Designing a minibinder against a leucine rich repeat variant

The target is a leucine rich repeat variant from Bifidobacterium myosotis.

Target sequence: MDDWYARLTALEGGDVGPTDAAFDRSGVVRARAASMPGLPRAVVARLADDPDVNVRCRVARRPDLSEAILDDLAWDESPAVRRVVAARTDLPARAVERLRCDVDADVLDAIGEPFRAAAIRALDVPVDPRAGERRWPF

Starting binder sequence: RRRRRRRRRRKRRFIRRLMRRAREALKFLKAEFEAAERRGSSEEERAALIRMYEAAKEQLGELDRFQVELLLEDARDDDDDDDDDD

Modelled complex:
Amino acid sequence: MDDWYARLTALEGGDVGPTDAAFDRSGVVRARAASMPGLPRAVVARLADDPDVNVRCRVARRPDLSEAILDDLAWDESPAVRRVVAARTDLPARAVERLRCDVDADVLDAIGEPFRAAAIRALDVPVDPRAGERRWPF
Amino acid sequence: RRRRRRRRRRKRRFIRRLMRRAREALKFLKAEFEAAERRGSSEEERAALIRMYEAAKEQLGELDRFQVELLLEDARDDDDDDDDDD
């Protein structure tokens, strides 16, 4: 039986280092390790490619990301990851350009594209069969 | 390498999805503007719809440029590798 809780406890207690925990079989343990300081750059890069979205979100919050990792995370398939990236103030120009083209309205708001966000949100407004009036978010 | 090509293929599929959504927004906003004109809606409402429409149109053009860039990256990698017969 996989006892990820015991391994998480050991990590938080300092009995296991974050580098070792970054290779744990449990995404919960890896996600916690991803939020901790002291990880080598290569380990952070691996965690940025982790199959678990929560791990990638934790990586996206790190202060020590290279421009290459930021670019890759800007193309992440999960809007949750892209929302974290879009909120950053240290993005390379290419990542900003990519995120300005996103389809997630929260990403678009975060990157400073309110009209693009409104355009996307308009697709989610139900058609009103009564009157021709529509409540826009402006 | 083979991993780079797979990552670019994922990006191109993602771009196609983004472009489909932007085209849907353009179609919807055009229809909404025409309906707003028929209703005699305020200038403020019509102006907001135009700004949203123009924003989606710009986004679509930017996405097209990203798609072209990825195709060019594929061409460079194919020249460098010579091992992609898939």

Every structure and outcome here is computed by a predictive model, and none has been measured in the laboratory.

1. Is K11Y/Q59E likely to make the binder stickier toward the target? No, it is predicted to be far less sticky. In the starting binder, K11 on helix 1 lies against the target's W75, while Q59 on helix 2 hydrogen-bonds to the backbone of the target's C101 and D102 and touches C101 and R116. The mutant cannot be placed reliably on the target. Tyrosine may be too bulky beside W75, or glutamate may sit badly near backbone carbonyls and the acidic D102, but the pair does not tell us which. The starting binder remains our working design.

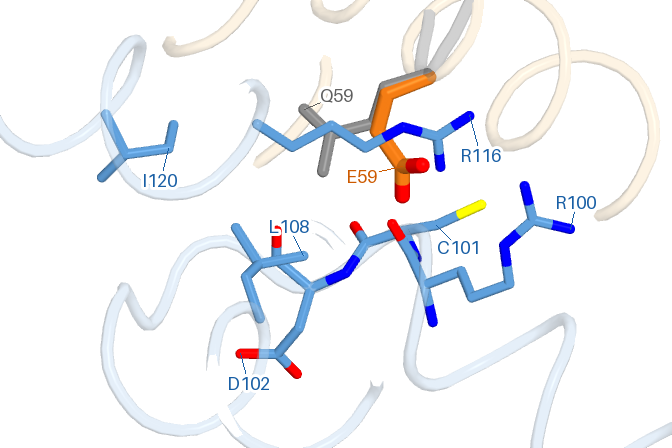
Q59E near the target's C101, D102 and R116, overlaid on the earlier pose, with the old side chain gray, the new one orange and target residues blue. Each close-up shows one of several predicted models, with close polar atoms joined by dashes; a bond that most other predictions lack is treated as absent in the text.

2. Up, down or flat: how does M52L affect binding? Down, the prediction says. The binder's M52, on helix 2, nestles among the target's A118, A119, W136 and F138, and with leucine the model finds no convincing arrangement. Both side chains are hydrophobic, so shape is the likely issue: methionine is long and flexible, whereas leucine is shorter and branched. We keep M52.

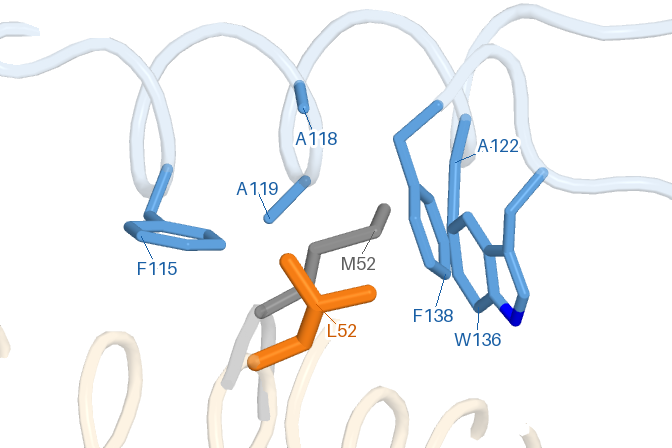
M52L among the target's A118, A119, W136 and F138.

3. Would ordering E69S give us a better binder than we have now? No, we expect an equivalent one. Serine gives up the salt bridge from E69, on helix 2, to the target's R94 and finds no lasting partner. Elsewhere, the binder's R7 pairs with the target's D72, and its A48 meets F138. The lost bridge seems dispensable, or these gains offset it. The working design is unchanged.

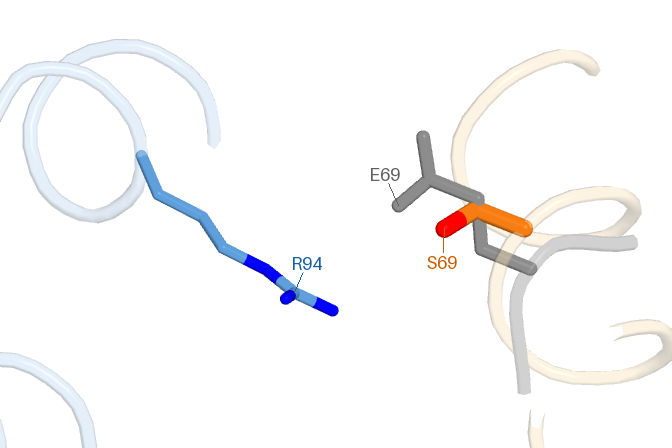
E69S beside the target's R94.

4. Is L18E likely to make the binder stickier? Yes, far stickier in the prediction. L18, on helix 1, rests on the target's D102 and V103. Glutamate still touches both and adds a salt bridge to the target's R98. That charge pair plausibly outweighs the discomfort of lying near the negative D102, although other contacts shift too: the binder's F14 gains the target's D76 and E77, while its A25, L29 and M52 lose L123, W136 and F138, respectively. L18E enters the working design.

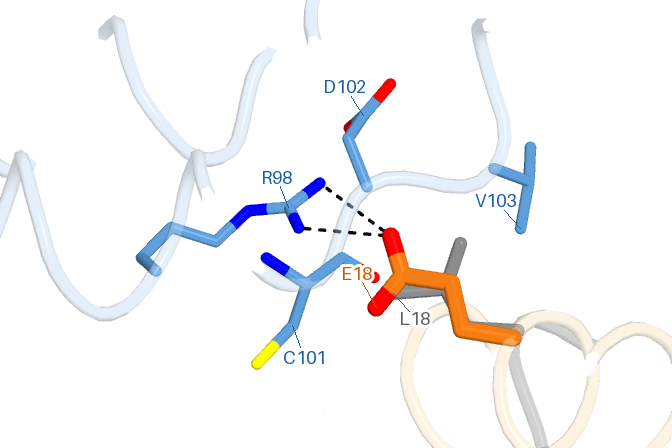
L18E with the target's R98, D102 and V103.

5. Does L29F/A55L send binding up, down or nowhere? Sharply down, as modelled. L29 on helix 1 touches the target's A119, and A55 on helix 2 sits against its F115 and R116. Both replacements are larger, and the mutant has no dependable bound structure. Crowding against this target helix is a reasonable guess, but either mutation could be responsible. We take neither.

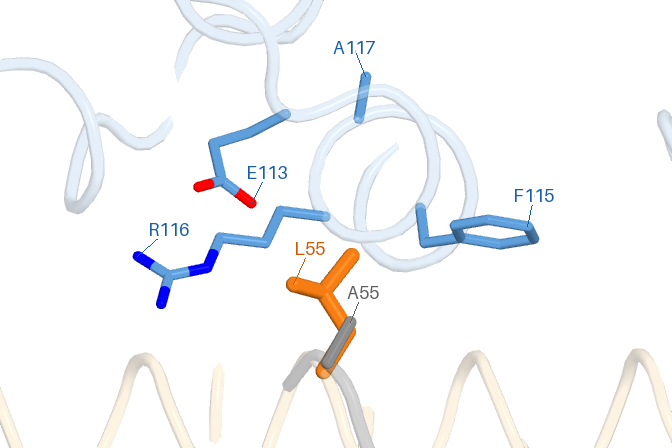
A55L near the target's F115 and R116, overlaid on the earlier pose.

6. Would E62L be a better binder to order? No, it is predicted to be much worse. In the working design, E62 on helix 2 forms salt bridges with the target's R100 and R116. Leucine offers these arginines no countercharge, which probably explains why the model can no longer settle on a complex. E62 stays.

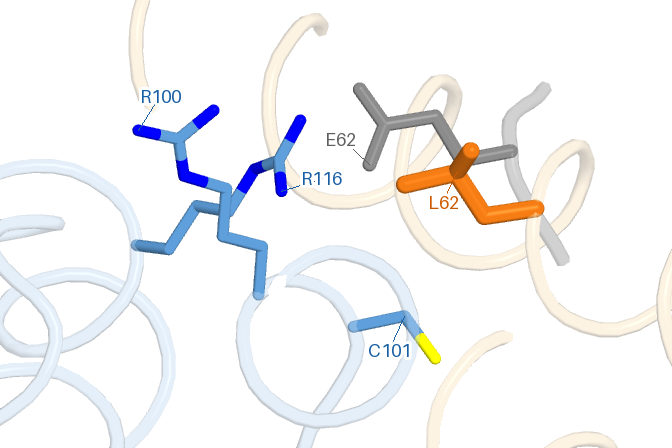
E62L beside the target's R100, C101 and R116.

7. Is F28W likely to tighten the binder's hold? No, it is expected to loosen it greatly. F28, on helix 1, lies against the target's A122, L123 and R134. Tryptophan keeps A122 but trades the others for W136. The binder's E32 also loses its salt bridge to R134, and its E45 loses a hydrogen bond and packing with W136. Despite new packing by the binder's R21, L29 and M52, the larger ring appears to disturb the fit against this target loop. We keep phenylalanine.

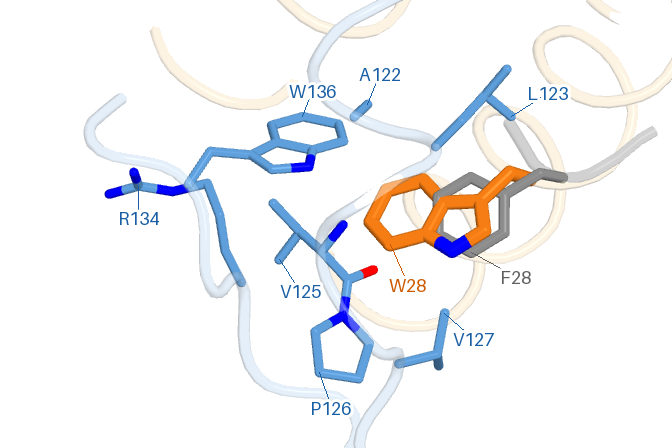
F28W among the target's A122, L123, R134 and W136.

8. Up, down or flat for E18D? Flat, by prediction. The shorter aspartate still pairs with the target's R98 and touches V103. It withdraws from the target's D102, while the binder's Q59 loses a hydrogen bond to the backbone of the target's R100. Since either acid serves, the negative charge seems to matter more here than the exact length. E18 remains.

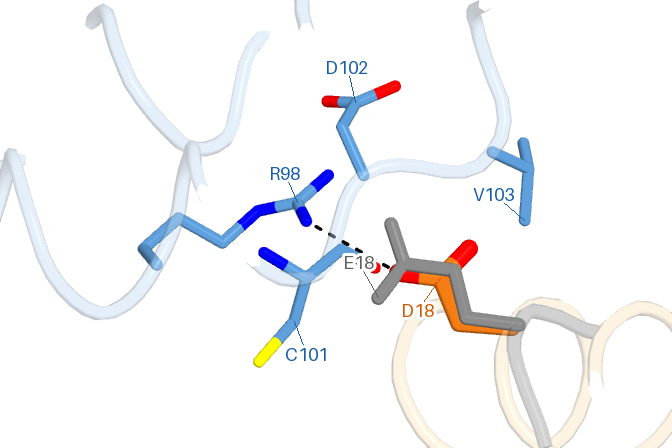
E18D with the target's R98, D102 and V103.

9. Would ordering I15E get us a better binder? No, the model expects a worse one. I15, on helix 1, packs against the target's W75, whereas glutamate makes no consistent contact. Some packing is gained elsewhere, but the binder's E45 also lets go of the target's W136. The likely lesson is that the broad ring of W75 is better covered here by hydrocarbon than by a carboxylate that prefers water. We retain I15.

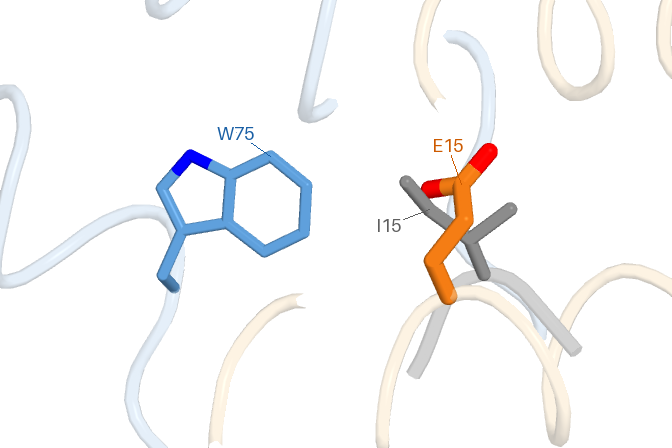
I15E beside the target's W75.

10. Is R51Y likely to make the binder stickier? No, it is computed to be far less sticky. R51, on helix 2, lies against the target's F115, and the tyrosine mutant yields no trustworthy complex. Arginine can lay its flexible chain and positive tip along an aromatic ring, which a stiff tyrosine may fail to copy, though the contacts alone do not establish this. R51 stays.

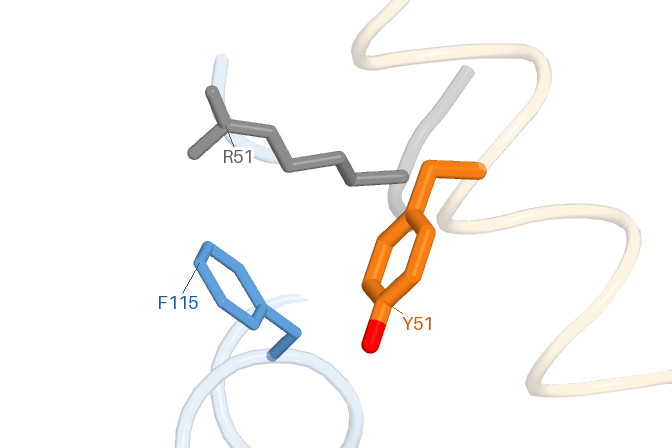
R51Y beside the target's F115.

11. Which way does A56M move binding, if at all? Up, according to the prediction. A56, on helix 2, only grazes the target's A119, while methionine packs against both A119 and R116. The binder's neighboring A55 exchanges its packing on R116 for a backbone hydrogen bond to it. The binder's L29 loses the target's A119, and its E45 loses a hydrogen bond to W136, but filling spare room with a pliable hydrophobic chain apparently repays this. A56M joins L18E in the working design.

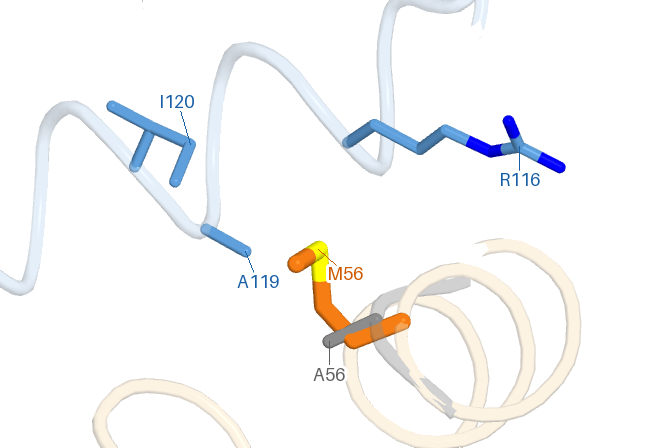
A56M with the target's R116, A119 and I120.

12. If we ordered E24Q, would we have a better binder? No, an equivalent one is predicted. At this helix 1 position, glutamate and glutamine both rest on the target's L123. They share the same hydrocarbon stem, so the contact probably depends on that stem and not on charge. We leave E24 in place.

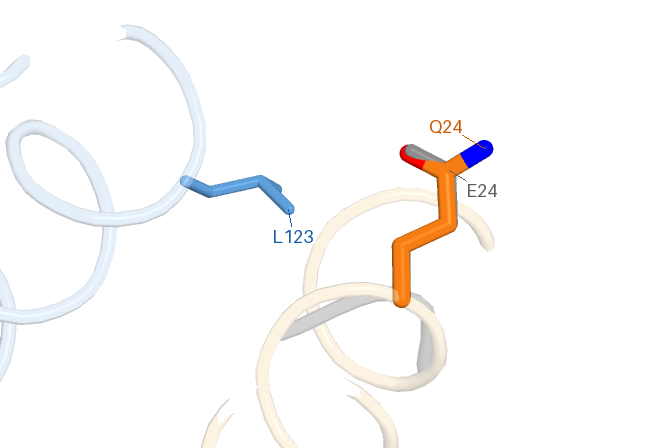
E24Q beside the target's L123.

13. Is M56Y likely to make the binder stickier? No, predicted binding falls steeply. Methionine fits against the target's R116 and A119, but with tyrosine the binder's placement becomes uncertain. Together with the alanine result, this suggests a space large enough to reward a flexible chain yet awkward for a rigid ring. M56 stays.

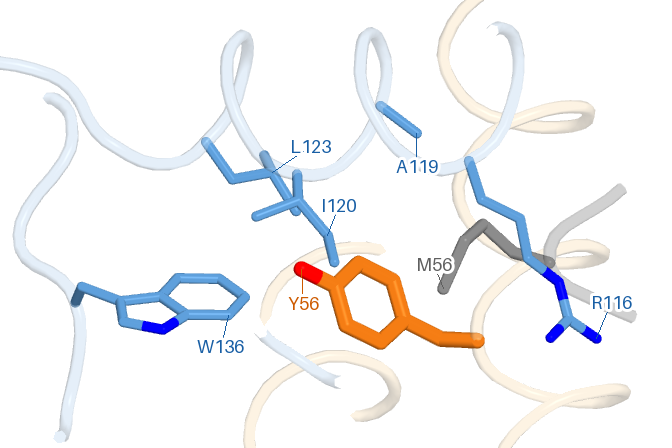
M56Y among the target's R116, A119 and I120.

14. Up, down or flat: what does E45Y do to binding? It stays flat in the model. E45, on helix 2, touches the target's W136 and also E133, whose negative charge it shares. Tyrosine removes that repulsion and packs on R134 and W136, but the binder's A48 and L49 lose contact with W136. Gains and losses may simply cancel, and we keep E45.

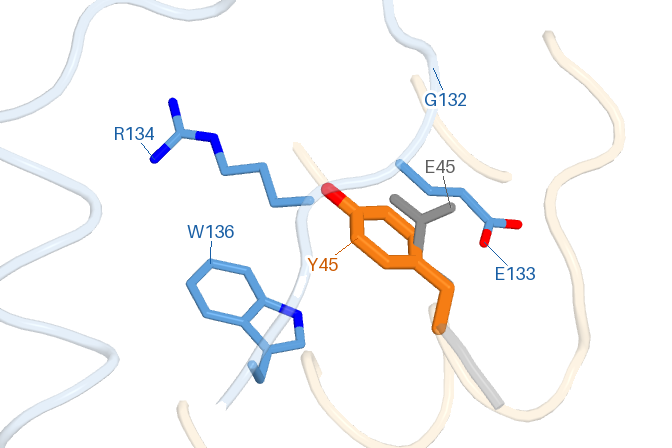
E45Y near the target's E133, R134 and W136.

15. Would ordering F14L/Q59S give us a better binder? Yes, a better one is predicted. On helix 1, F14 touches the target's W75, D76 and E77, and leucine keeps only W75. On helix 2, Q59 hydrogen-bonds to the backbone of the target's R100 and D102 and packs on C101 and R116, and serine keeps only the R116 contact. Meanwhile the binder's R10 gains a salt bridge to the target's D49, its A25 and L29 regain L123 and A119, and its R17 leaves the like-charged R82. Smaller side chains may let the helices seat better, though we cannot credit either mutation alone. Evidently the glutamine's hydrogen bonds are not essential. Both mutations enter the working design.

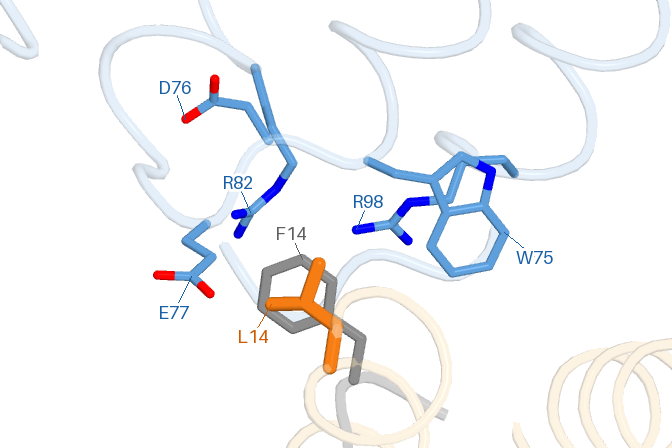
F14L near the target's W75, D76 and E77.

16. Is R7K likely to make the binder stickier? No, predicted binding is about the same. Near the start of helix 1, lysine packs against the target's D72 and forms a salt bridge with it, just as arginine does. Either long, positive side chain seems adequate, and R7 stays.

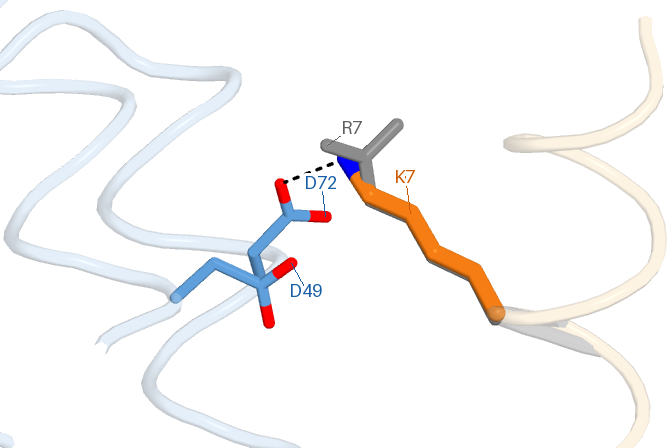
R7K with the target's D49 and D72.

The best design overall is F14L/L18E/A56M/Q59S. It is predicted to bind far better than the starting binder, with a confidently modelled interface.

Final binder sequence: RRRRRRRRRRKRRLIRREMRRAREALKFLKAEFEAAERRGSSEEERAALIRMYEAMKESLGELDRFQVELLLEDARDDDDDDDDDD

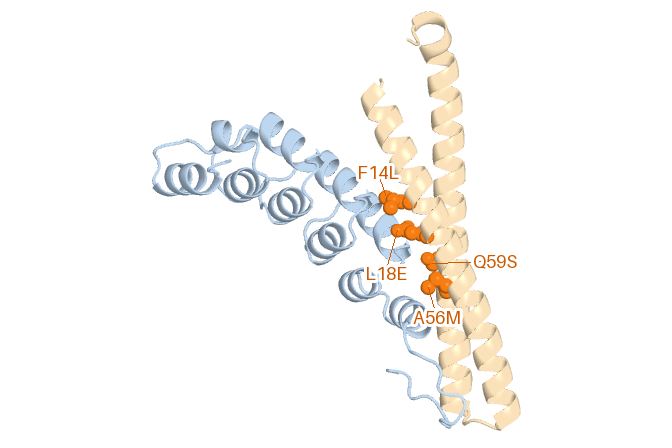
The final complex, with the target pale blue, the binder pale orange and the side chains that differ from the start as orange spheres.

So what does this target want from a binder? The predictions favor hydrophobic side chains of the right shape. On helix 1, I15 covers the target's W75, joined by L14 and by F66 from helix 2, while F28 lies on the target's A122 and L123. On helix 2, flexible methionines suit position 52, against the target's A118, A119, W136 and F138, and position 56, against R116 and I120. Arginine at 51 suits the target's F115.

They also favor well-placed acids: glutamate or aspartate at binder position 18 for the target's R98, and glutamate at 62 for R116. Leucine at 14 and serine at 59 are favored as a pair, while positions 7, 24, 45 and 69 tolerate the alternatives tried.

The predictions argue against tryptophan at 28, tyrosine at 51 or 56, leucine at 52 or 62, and glutamate at 15, as well as the pairs K11Y/Q59E and L29F/A55L. In these models, added bulk pays where there is room for it, and a side chain's fit counts for more than its size.